# Edits to a minibinder against ribonuclease H

The target was ribonuclease H from Rhodobacterales.

Target sequence: MNNMQQPASAEQSHIAYTDGACSGNPGPGAWAHFTQNPDGTFTEASGFLSDTTNQRAELLAAIKALEETPEAALVHILSDSAYVVNSATQWLEGWKVKNWRNAKKKPVKNRDLWEQLDALMATREVTFTHIPGHSGISGNERVDALAKQTVTDRAGIGPFTFTIEQ

Starting binder sequence: MKFRIFLFFDSEGRPIIVRVDYDERSGNSPGYVLRKIERIIELVKDFYLDLDPEAEFVSYAIIPVSEEDLR

Computed backbone of the complex, before any changes:
Amino acid sequence: MNNMQQPASAEQSHIAYTDGACSGNPGPGAWAHFTQNPDGTFTEASGFLSDTTNQRAELLAAIKALEETPEAALVHILSDSAYVVNSATQWLEGWKVKNWRNAKKKPVKNRDLWEQLDALMATREVTFTHIPGHSGISGNERVDALAKQTVTDRAGIGPFTFTIEQ
Amino acid sequence: MKFRIFLFFDSEGRPIIVRVDYDERSGNSPGYVLRKIERIIELVKDFYLDLDPEAEFVSYAIIPVSEEDLR
């Protein structure tokens, strides 16, 4: 394995690296994910976004990763987006209780995507872990490169699944 | 359209096969789909060569398949 850090329960869970990219903010962007599945296979995908923001691209990457997992799955999302991780772990439940208004009583940005993520989380056991961006973590480097290439190509790939056989 | 793609490597004299399953659900042209498949091949090749630095890439094969064959 390309030096990815995995918890002791990785054989029973999906480990999903997610990342978004945006050329400008707003502007063209992409989402990407690379997921190690519990059966030993890997799933990878990206998508081009013609007009997005950094926050929306990062959030959509998490959504797309979860969409490729079955209901009831145990999924560990690894993201370098403090926005996604802090929002999902610290703020989301409060937003739902407060009818999607933040502490300043303003509408929560990206509510449409947060509602999508919440629905996926409701049928899965999801954790979010913040990982440092632009570091030596191979899974994060992989999705960062894929997202950037997807912006350049103006086209995504996948989802596709692969396995190593002998 | 569904594809099964095989990447073949030699790792210190041992054959290694990486199998890719891909379902293209767009109505894109054959040329566009081929370019997507080529990108997938490059991504998977880079993955395996990073995992096994002693490996050498040998060849690939692309097989269009029915849904029954993928199950």

All structures and outcomes were computational predictions, and none was checked by experiment.

## Tyr22His + Phe47Ala

The Tyr22His + Phe47Ala variant ranked far lower than the starting binder, which remained the working design. Binder Tyr22, on the second strand, had rested against target Gly158 and Phe160, while Phe47, on the binder's helix, had nestled among target Phe34, Phe42, Arg142 and Phe162. The variant could not be placed reliably on the target. Loss of hydrophobic surface was a likely cause, although the two edits could not be separated.

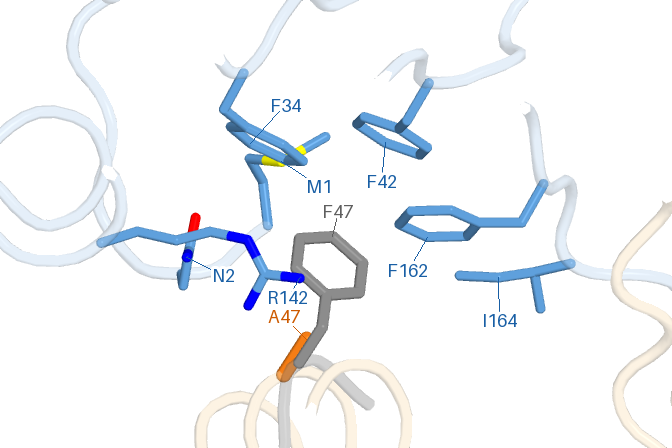
Phe47Ala laid onto the working design's pose near target Phe34, Phe42, Arg142 and Phe162, with the old side chain gray, the new one orange and target residues blue. Dashes in these pictures mark polar contacts in a single prediction; the text counts only contacts that most of the models share.

## Asp21Glu

Asp21Glu alone gave a much poorer predicted binder. Binder Asp21, on the second strand, had formed a backbone hydrogen bond with target Thr161, and the variant had no dependable binding geometry. Glutamate keeps the charge and adds only a methylene group, so that contact did not explain the drop.

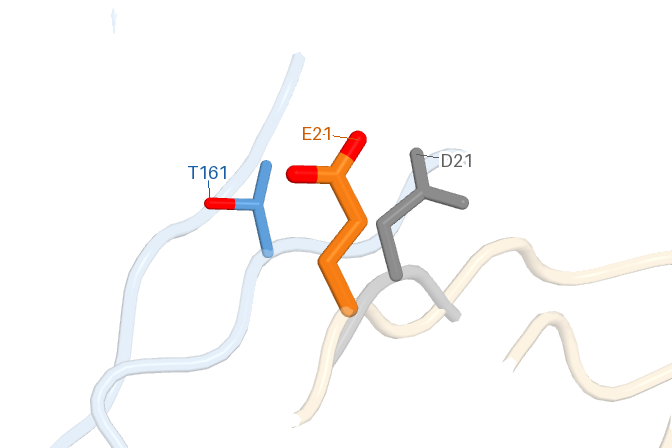
Asp21Glu superimposed on the working design's pose beside target Thr161.

## Val18Gln + Tyr22Phe

With Val18Gln + Tyr22Phe, the binder scored far below the working design, and its placement was uncertain. Binder Val18 had lain against target Phe162 and Ile164, a nonpolar surface probably ill suited to glutamine's amide. The other edit kept the ring that had met target Gly158 and Phe160 but removed its hydroxyl, and may also have contributed.

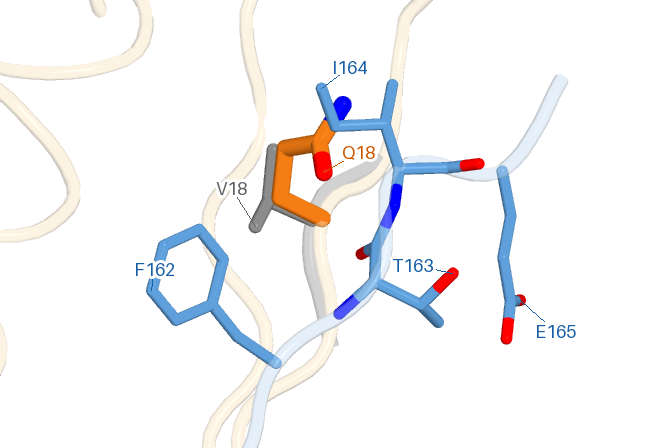
Val18Gln laid onto the working design's pose, with target Phe162 through Glu165.

## Arg19Lys

Arg19Lys ranked about level with the working design and was not adopted. Like arginine, lysine at this binder strand position made a backbone hydrogen bond with target Thr163 and a salt bridge with target Glu165. It no longer packed against Thr163, which suggested that this packing was dispensable while a long, positively charged side chain remained.

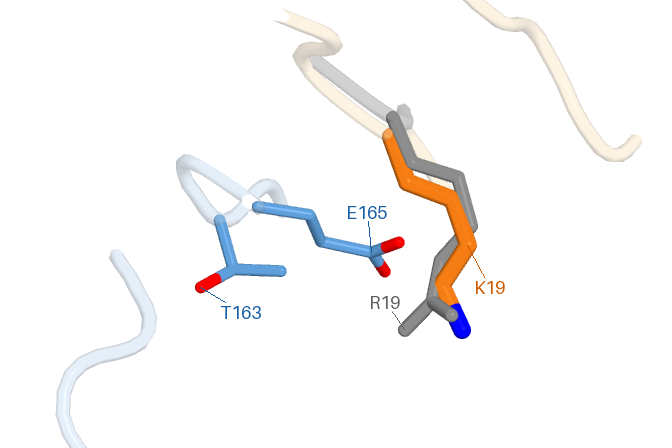
Arg19Lys with target Thr163 and Glu165.

## Arg19Gly

Arg19Gly was predicted to bind far worse, and no reliable complex emerged. Glycine removed the binder side chain that had lain along target Thr163 and paired with the charge of target Glu165. It also favors strand structure poorly, so added flexibility may have undermined the backbone pairing.

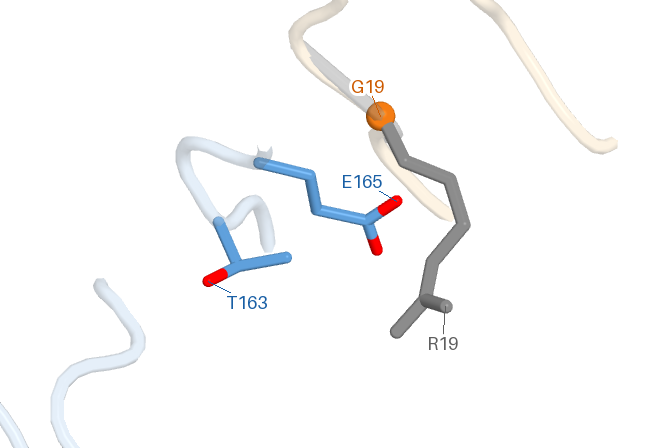
Arg19Gly overlaid on the working design's pose near target Thr163 and Glu165.

## Asp21His + Leu51Ile

Asp21His + Leu51Ile ranked far lower than the working design. Binder Asp21 had bonded to target Thr161 through the backbone, and Leu51, on the binder's helix, had only grazed target Ile164. The variant's position on the target was uncertain, and the earlier contacts did not reveal which edit was responsible.

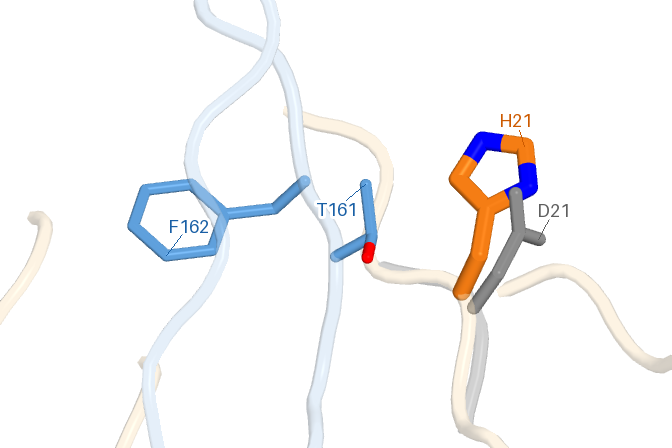
Asp21His with target Thr161 and Phe162.

## Val18Ser + Tyr32Lys + Phe47Trp + Leu51Val

The combination Val18Ser + Tyr32Lys + Phe47Trp + Leu51Val scored far below the working design. Binder Ser18 gained a hydrogen bond to the backbone of target Thr163 but gave up valine's packing against target Phe162 and Ile164. Binder Trp47 still met target Phe34, Arg142 and Phe162, though not Phe42. The faint contacts of binder positions 32 and 51 with target Ala155 and Ile164 lapsed, as did the salt bridge from binder Arg19 to target Glu165. The new hydrogen bond apparently could not offset these combined losses.

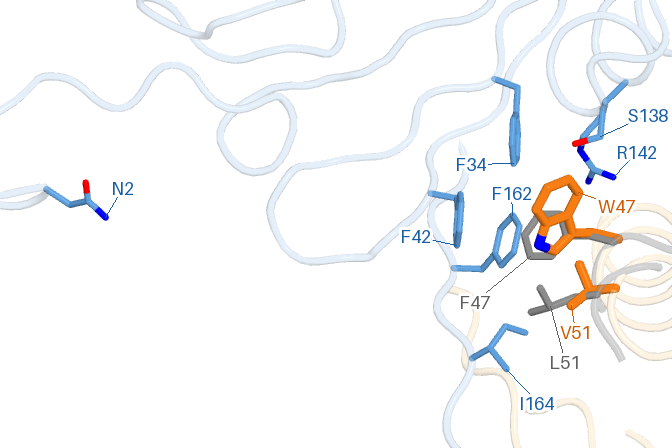
Phe47Trp and Leu51Val with target Phe34, Phe42, Arg142, Phe162 and Ile164.

## Ile17Leu

Ile17Leu produced a much poorer predicted binder. This binder strand position kept its backbone hydrogen bond with target Glu165, but nearby binder Arg19 lost its salt bridge to the same glutamate. Leucine lacks the branch at the beta carbon that makes isoleucine a good strand former, so it may have altered the local geometry.

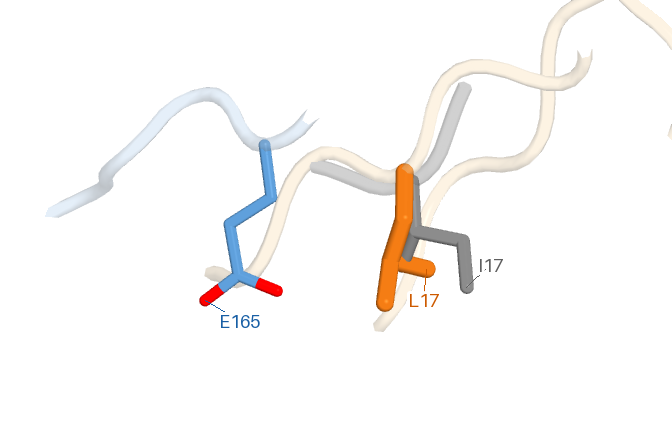
Ile17Leu beside target Glu165.

## Ile17Val

Ile17Val ranked lower, leaving the starting sequence as the working design. Binder Val17 retained both the beta branch and the backbone hydrogen bond with target Glu165. The contacts offered no explanation for the cost of the shorter side chain.

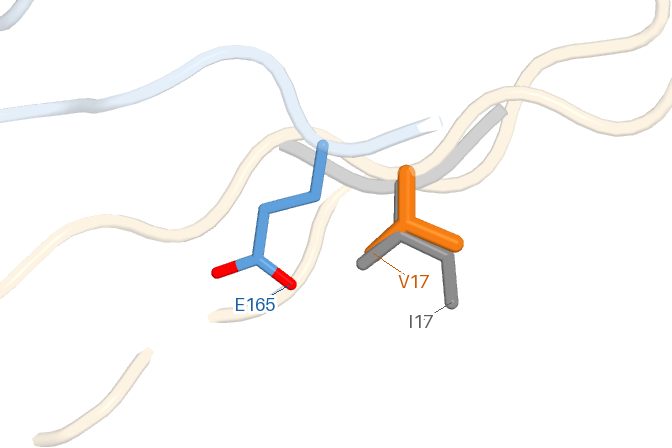
Ile17Val beside target Glu165.

## Ile17Asn + Val20Phe + Tyr22Phe + Leu43Asp

Ile17Asn + Val20Phe + Tyr22Phe + Leu43Asp was predicted to bind far worse and yielded no trustworthy arrangement of the chains. Leu43, on the binder's helix, had packed against target Leu146, Ile157 and Phe160, where burying a charged aspartate would probably be costly. On the binder's strand, phenylalanine may have crowded the space Val20 had occupied against target Phe160 and Phe162. Neither effect could be separated from the edits at positions 17 and 22.

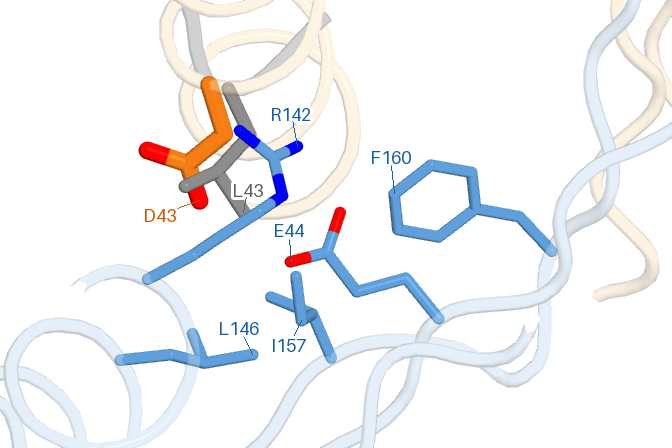
Leu43Asp laid onto the working design's pose among target Arg142, Leu146, Ile157 and Phe160.

## Ile17Thr

Ile17Thr ranked higher and became the working design. Binder Thr17 kept the backbone hydrogen bond with target Glu165, while binder Leu43 lost its contact with target Ile157, so no new interaction accounted for the gain. Threonine combines a beta branch with a polar hydroxyl, which may have suited a strand position beside a charged target residue better than the purely nonpolar isoleucine, leucine or valine.

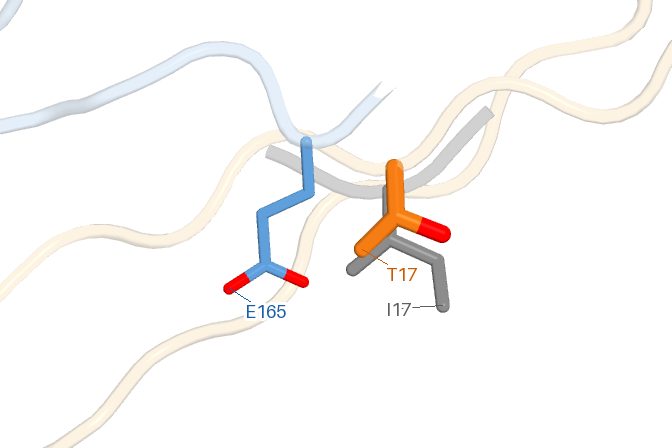
Ile17Thr beside target Glu165.

## Asp21Glu + Glu24Asp

Asp21Glu + Glu24Asp scored above the Thr17 working design, and both edits were carried forward. Binder Glu21 maintained the backbone bond with target Thr161, and position 24 had no persistent target contact before or after. Elsewhere, binder Lys36 gained a hydrogen bond to the backbone of target Gly156, and binder Ile16 stopped packing against target Gln166. Because Asp21Glu alone had ranked far lower, its effect seemed to depend on Thr17, Asp24 or both.

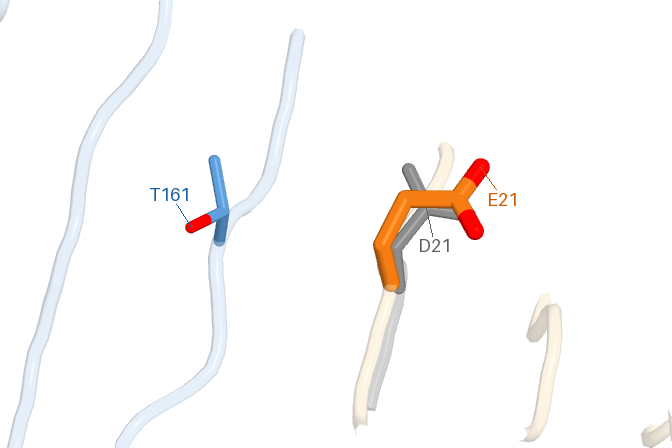
Asp21Glu beside target Thr161.

## Val18Arg + Arg19His + Tyr22Leu + Val44Ile

The Val18Arg + Arg19His + Tyr22Leu + Val44Ile variant was a far poorer predicted binder, with no well-defined placement. Binder Val18 and Val44 had both touched target Phe162, and binder Tyr22 and Val44 had flanked target Phe160. Introducing a charge and reshaping the side chains around these rings may have spoiled the fit. Histidine, being mostly neutral, was also unlikely to preserve the salt bridge from binder position 19 to target Glu165.

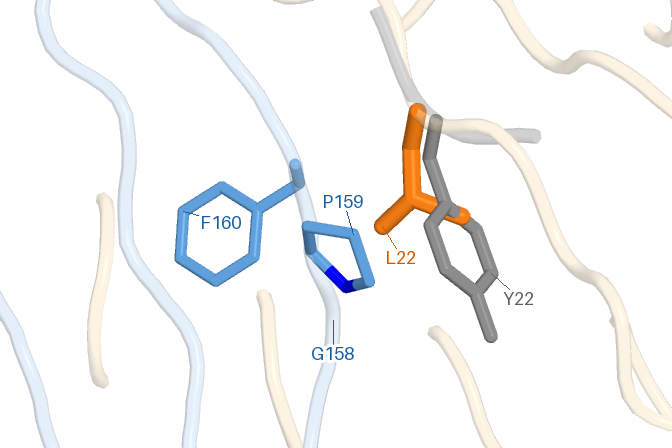
Tyr22Leu superimposed on the working design's pose near target Gly158, Pro159 and Phe160.

## Phe6Tyr + Asp10Val + Arg25Lys + Asn28Asp

Phe6Tyr + Asp10Val + Arg25Lys + Asn28Asp was predicted to bind better, and all four edits entered the working design. Tyr6, on the binder's first strand, brushed target Glu165, which phenylalanine had not steadily reached. Binder position 10 on that strand and loop positions 25 and 28 made no lasting target contact in either design, and binder Lys36 lost its bond to target Gly156. These small changes did not explain the gain, which may have arisen within the binder's own fold.

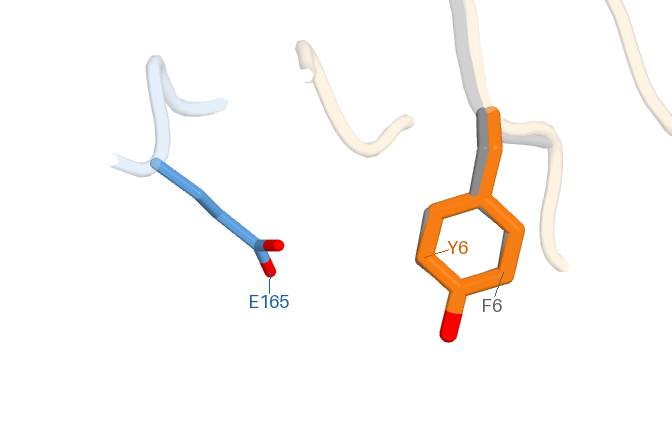
Phe6Tyr with target Glu165.

## Glu21Asn

Glu21Asn ranked lower than the new working design. The backbone hydrogen bond between binder position 21 and target Thr161 survived, leaving no evident cause among the contacts. The lost charge or asparagine's weaker preference for strands may have mattered.

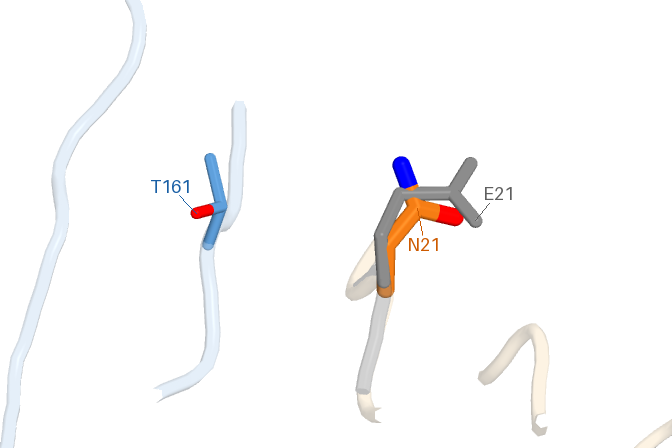
Glu21Asn beside target Thr161.

## Leu43Val + Phe47Ile

Leu43Val + Phe47Ile scored below the working design. Binder Leu43 had packed against target Leu146 and Phe160 and hydrogen bonded through its backbone to target Arg142, whereas Val43 met only target Ile157. Binder Ile47 held on to target Arg142 and Phe162 but no longer reached Phe34 or Phe42. Together, the smaller side chains probably filled this hydrophobic surface less completely, and their beta branches may also have suited the helix less well.

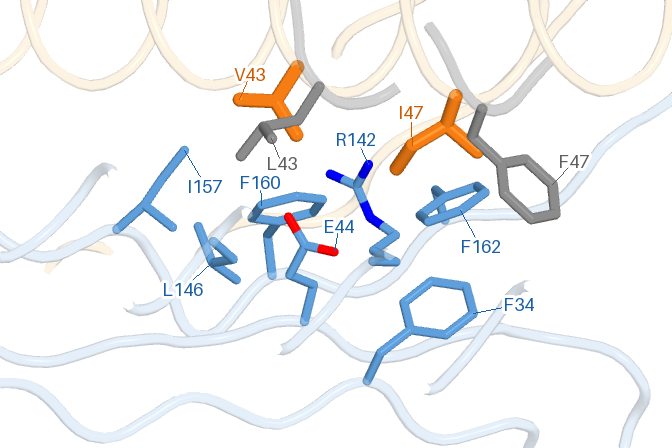
Leu43Val and Phe47Ile with target Phe34, Arg142, Leu146, Ile157, Phe160 and Phe162.

## Thr17Asn + Val18Trp + Ile40Met + Phe47Met

Thr17Asn + Val18Trp + Ile40Met + Phe47Met ranked far lower, and the modelled complex was unreliable. The binder's strand lost two beta-branched residues, with bulky tryptophan replacing the valine that had fitted against target Phe162 and Ile164. On the helix, flexible methionines replaced Ile40, which had met target Ile157 and Phe160, and Phe47, which had sat among the target's aromatic rings. Any of these edits could have disturbed the fit.

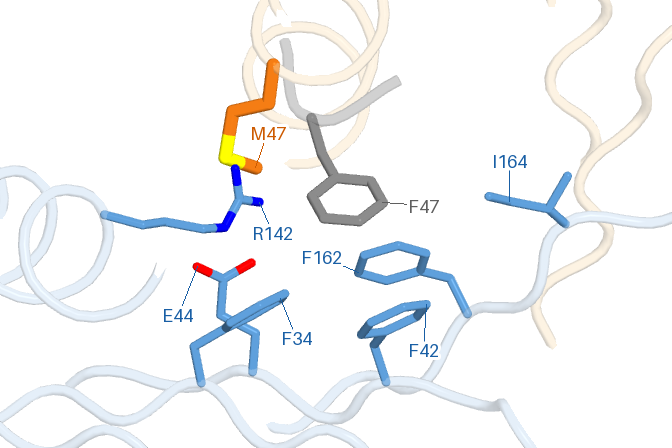
Phe47Met overlaid on the working design's pose among target Phe34, Phe42, Arg142 and Phe162.

## Glu21Asp + Tyr22Gln + Lys36Leu + Tyr48Phe

Glu21Asp + Tyr22Gln + Lys36Leu + Tyr48Phe was predicted to bind far worse. Binder Gln22 still touched target Phe160 but lost tyrosine's contact with Gly158. Binder Asp21 kept the backbone bond with target Thr161, binder Phe48 stayed against target Ile164, and binder Leu36 packed against target Ile157, which lysine had only skimmed. Removal of the ring at position 22 was a plausible contributor, but no variant isolated it.

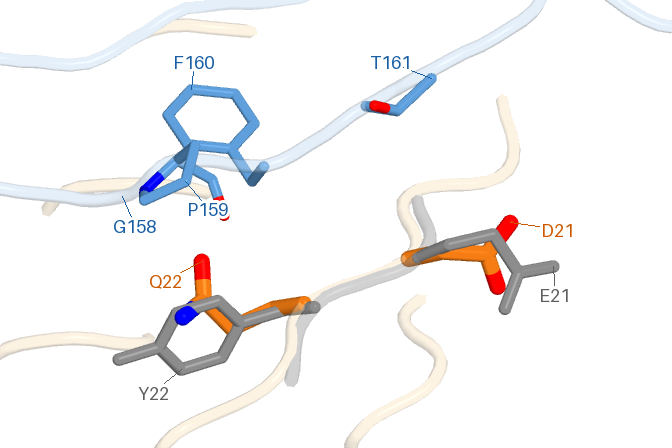
Glu21Asp and Tyr22Gln with target Gly158, Pro159, Phe160 and Thr161.

## Phe6Tyr + Asp10Val + Ile17Thr + Asp21Glu + Glu24Asp + Arg25Lys + Asn28Asp

The best design overall carried these seven edits. It ranked far higher than the starting binder, and its interface was predicted with confidence.

Final binder sequence: MKFRIYLFFVSEGRPITVRVEYDDKSGDSPGYVLRKIERIIELVKDFYLDLDPEAEFVSYAIIPVSEEDLR

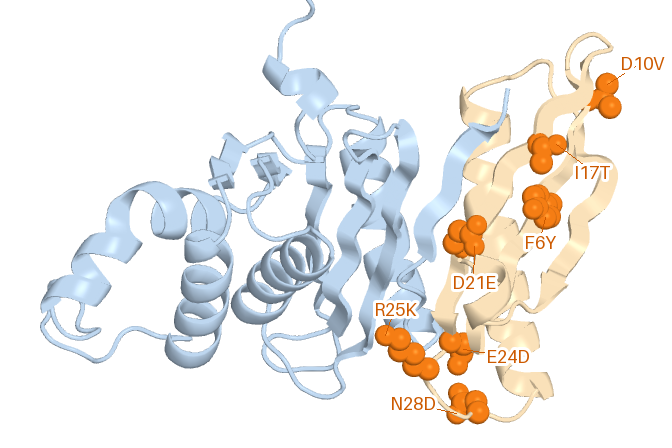
The whole final complex, with the target pale blue, the binder pale orange and side chains that differ from the start as orange spheres.

The predictions favored a binder strand paired with the target's C-terminal strand, with backbone hydrogen bonds from binder positions 17, 19 and 21 to target Glu165, Thr163 and Thr161, respectively. Threonine was the best residue tried at 17, and either arginine or lysine at 19 supplied a salt bridge to target Glu165. Glutamate at 21 outranked asparagine in the final background but had fared much worse than aspartate in the starting one.

The favored designs also kept a hydrophobic face around target Phe160 and Phe162. The binder's strand contributed compact valines at 18 and 20 and an aromatic tyrosine at 22. Its helix added aliphatic Ile40, Leu43 and Val44, set Phe47 against target Phe34, Phe42 and Phe162, and rested Tyr48 on target Ile164. Binder Arg39, which was never edited, formed a salt bridge with target Asp153 and hydrogen bonds to the backbone of the adjoining loop.

The predictions disfavored glycine at binder position 19 and leucine or valine at 17. They also disfavored variants that put polar, charged or differently sized side chains on the hydrophobic face, although those edits always came in combination. Overall, they favored leaving that face intact, since every gain came from edits outside it.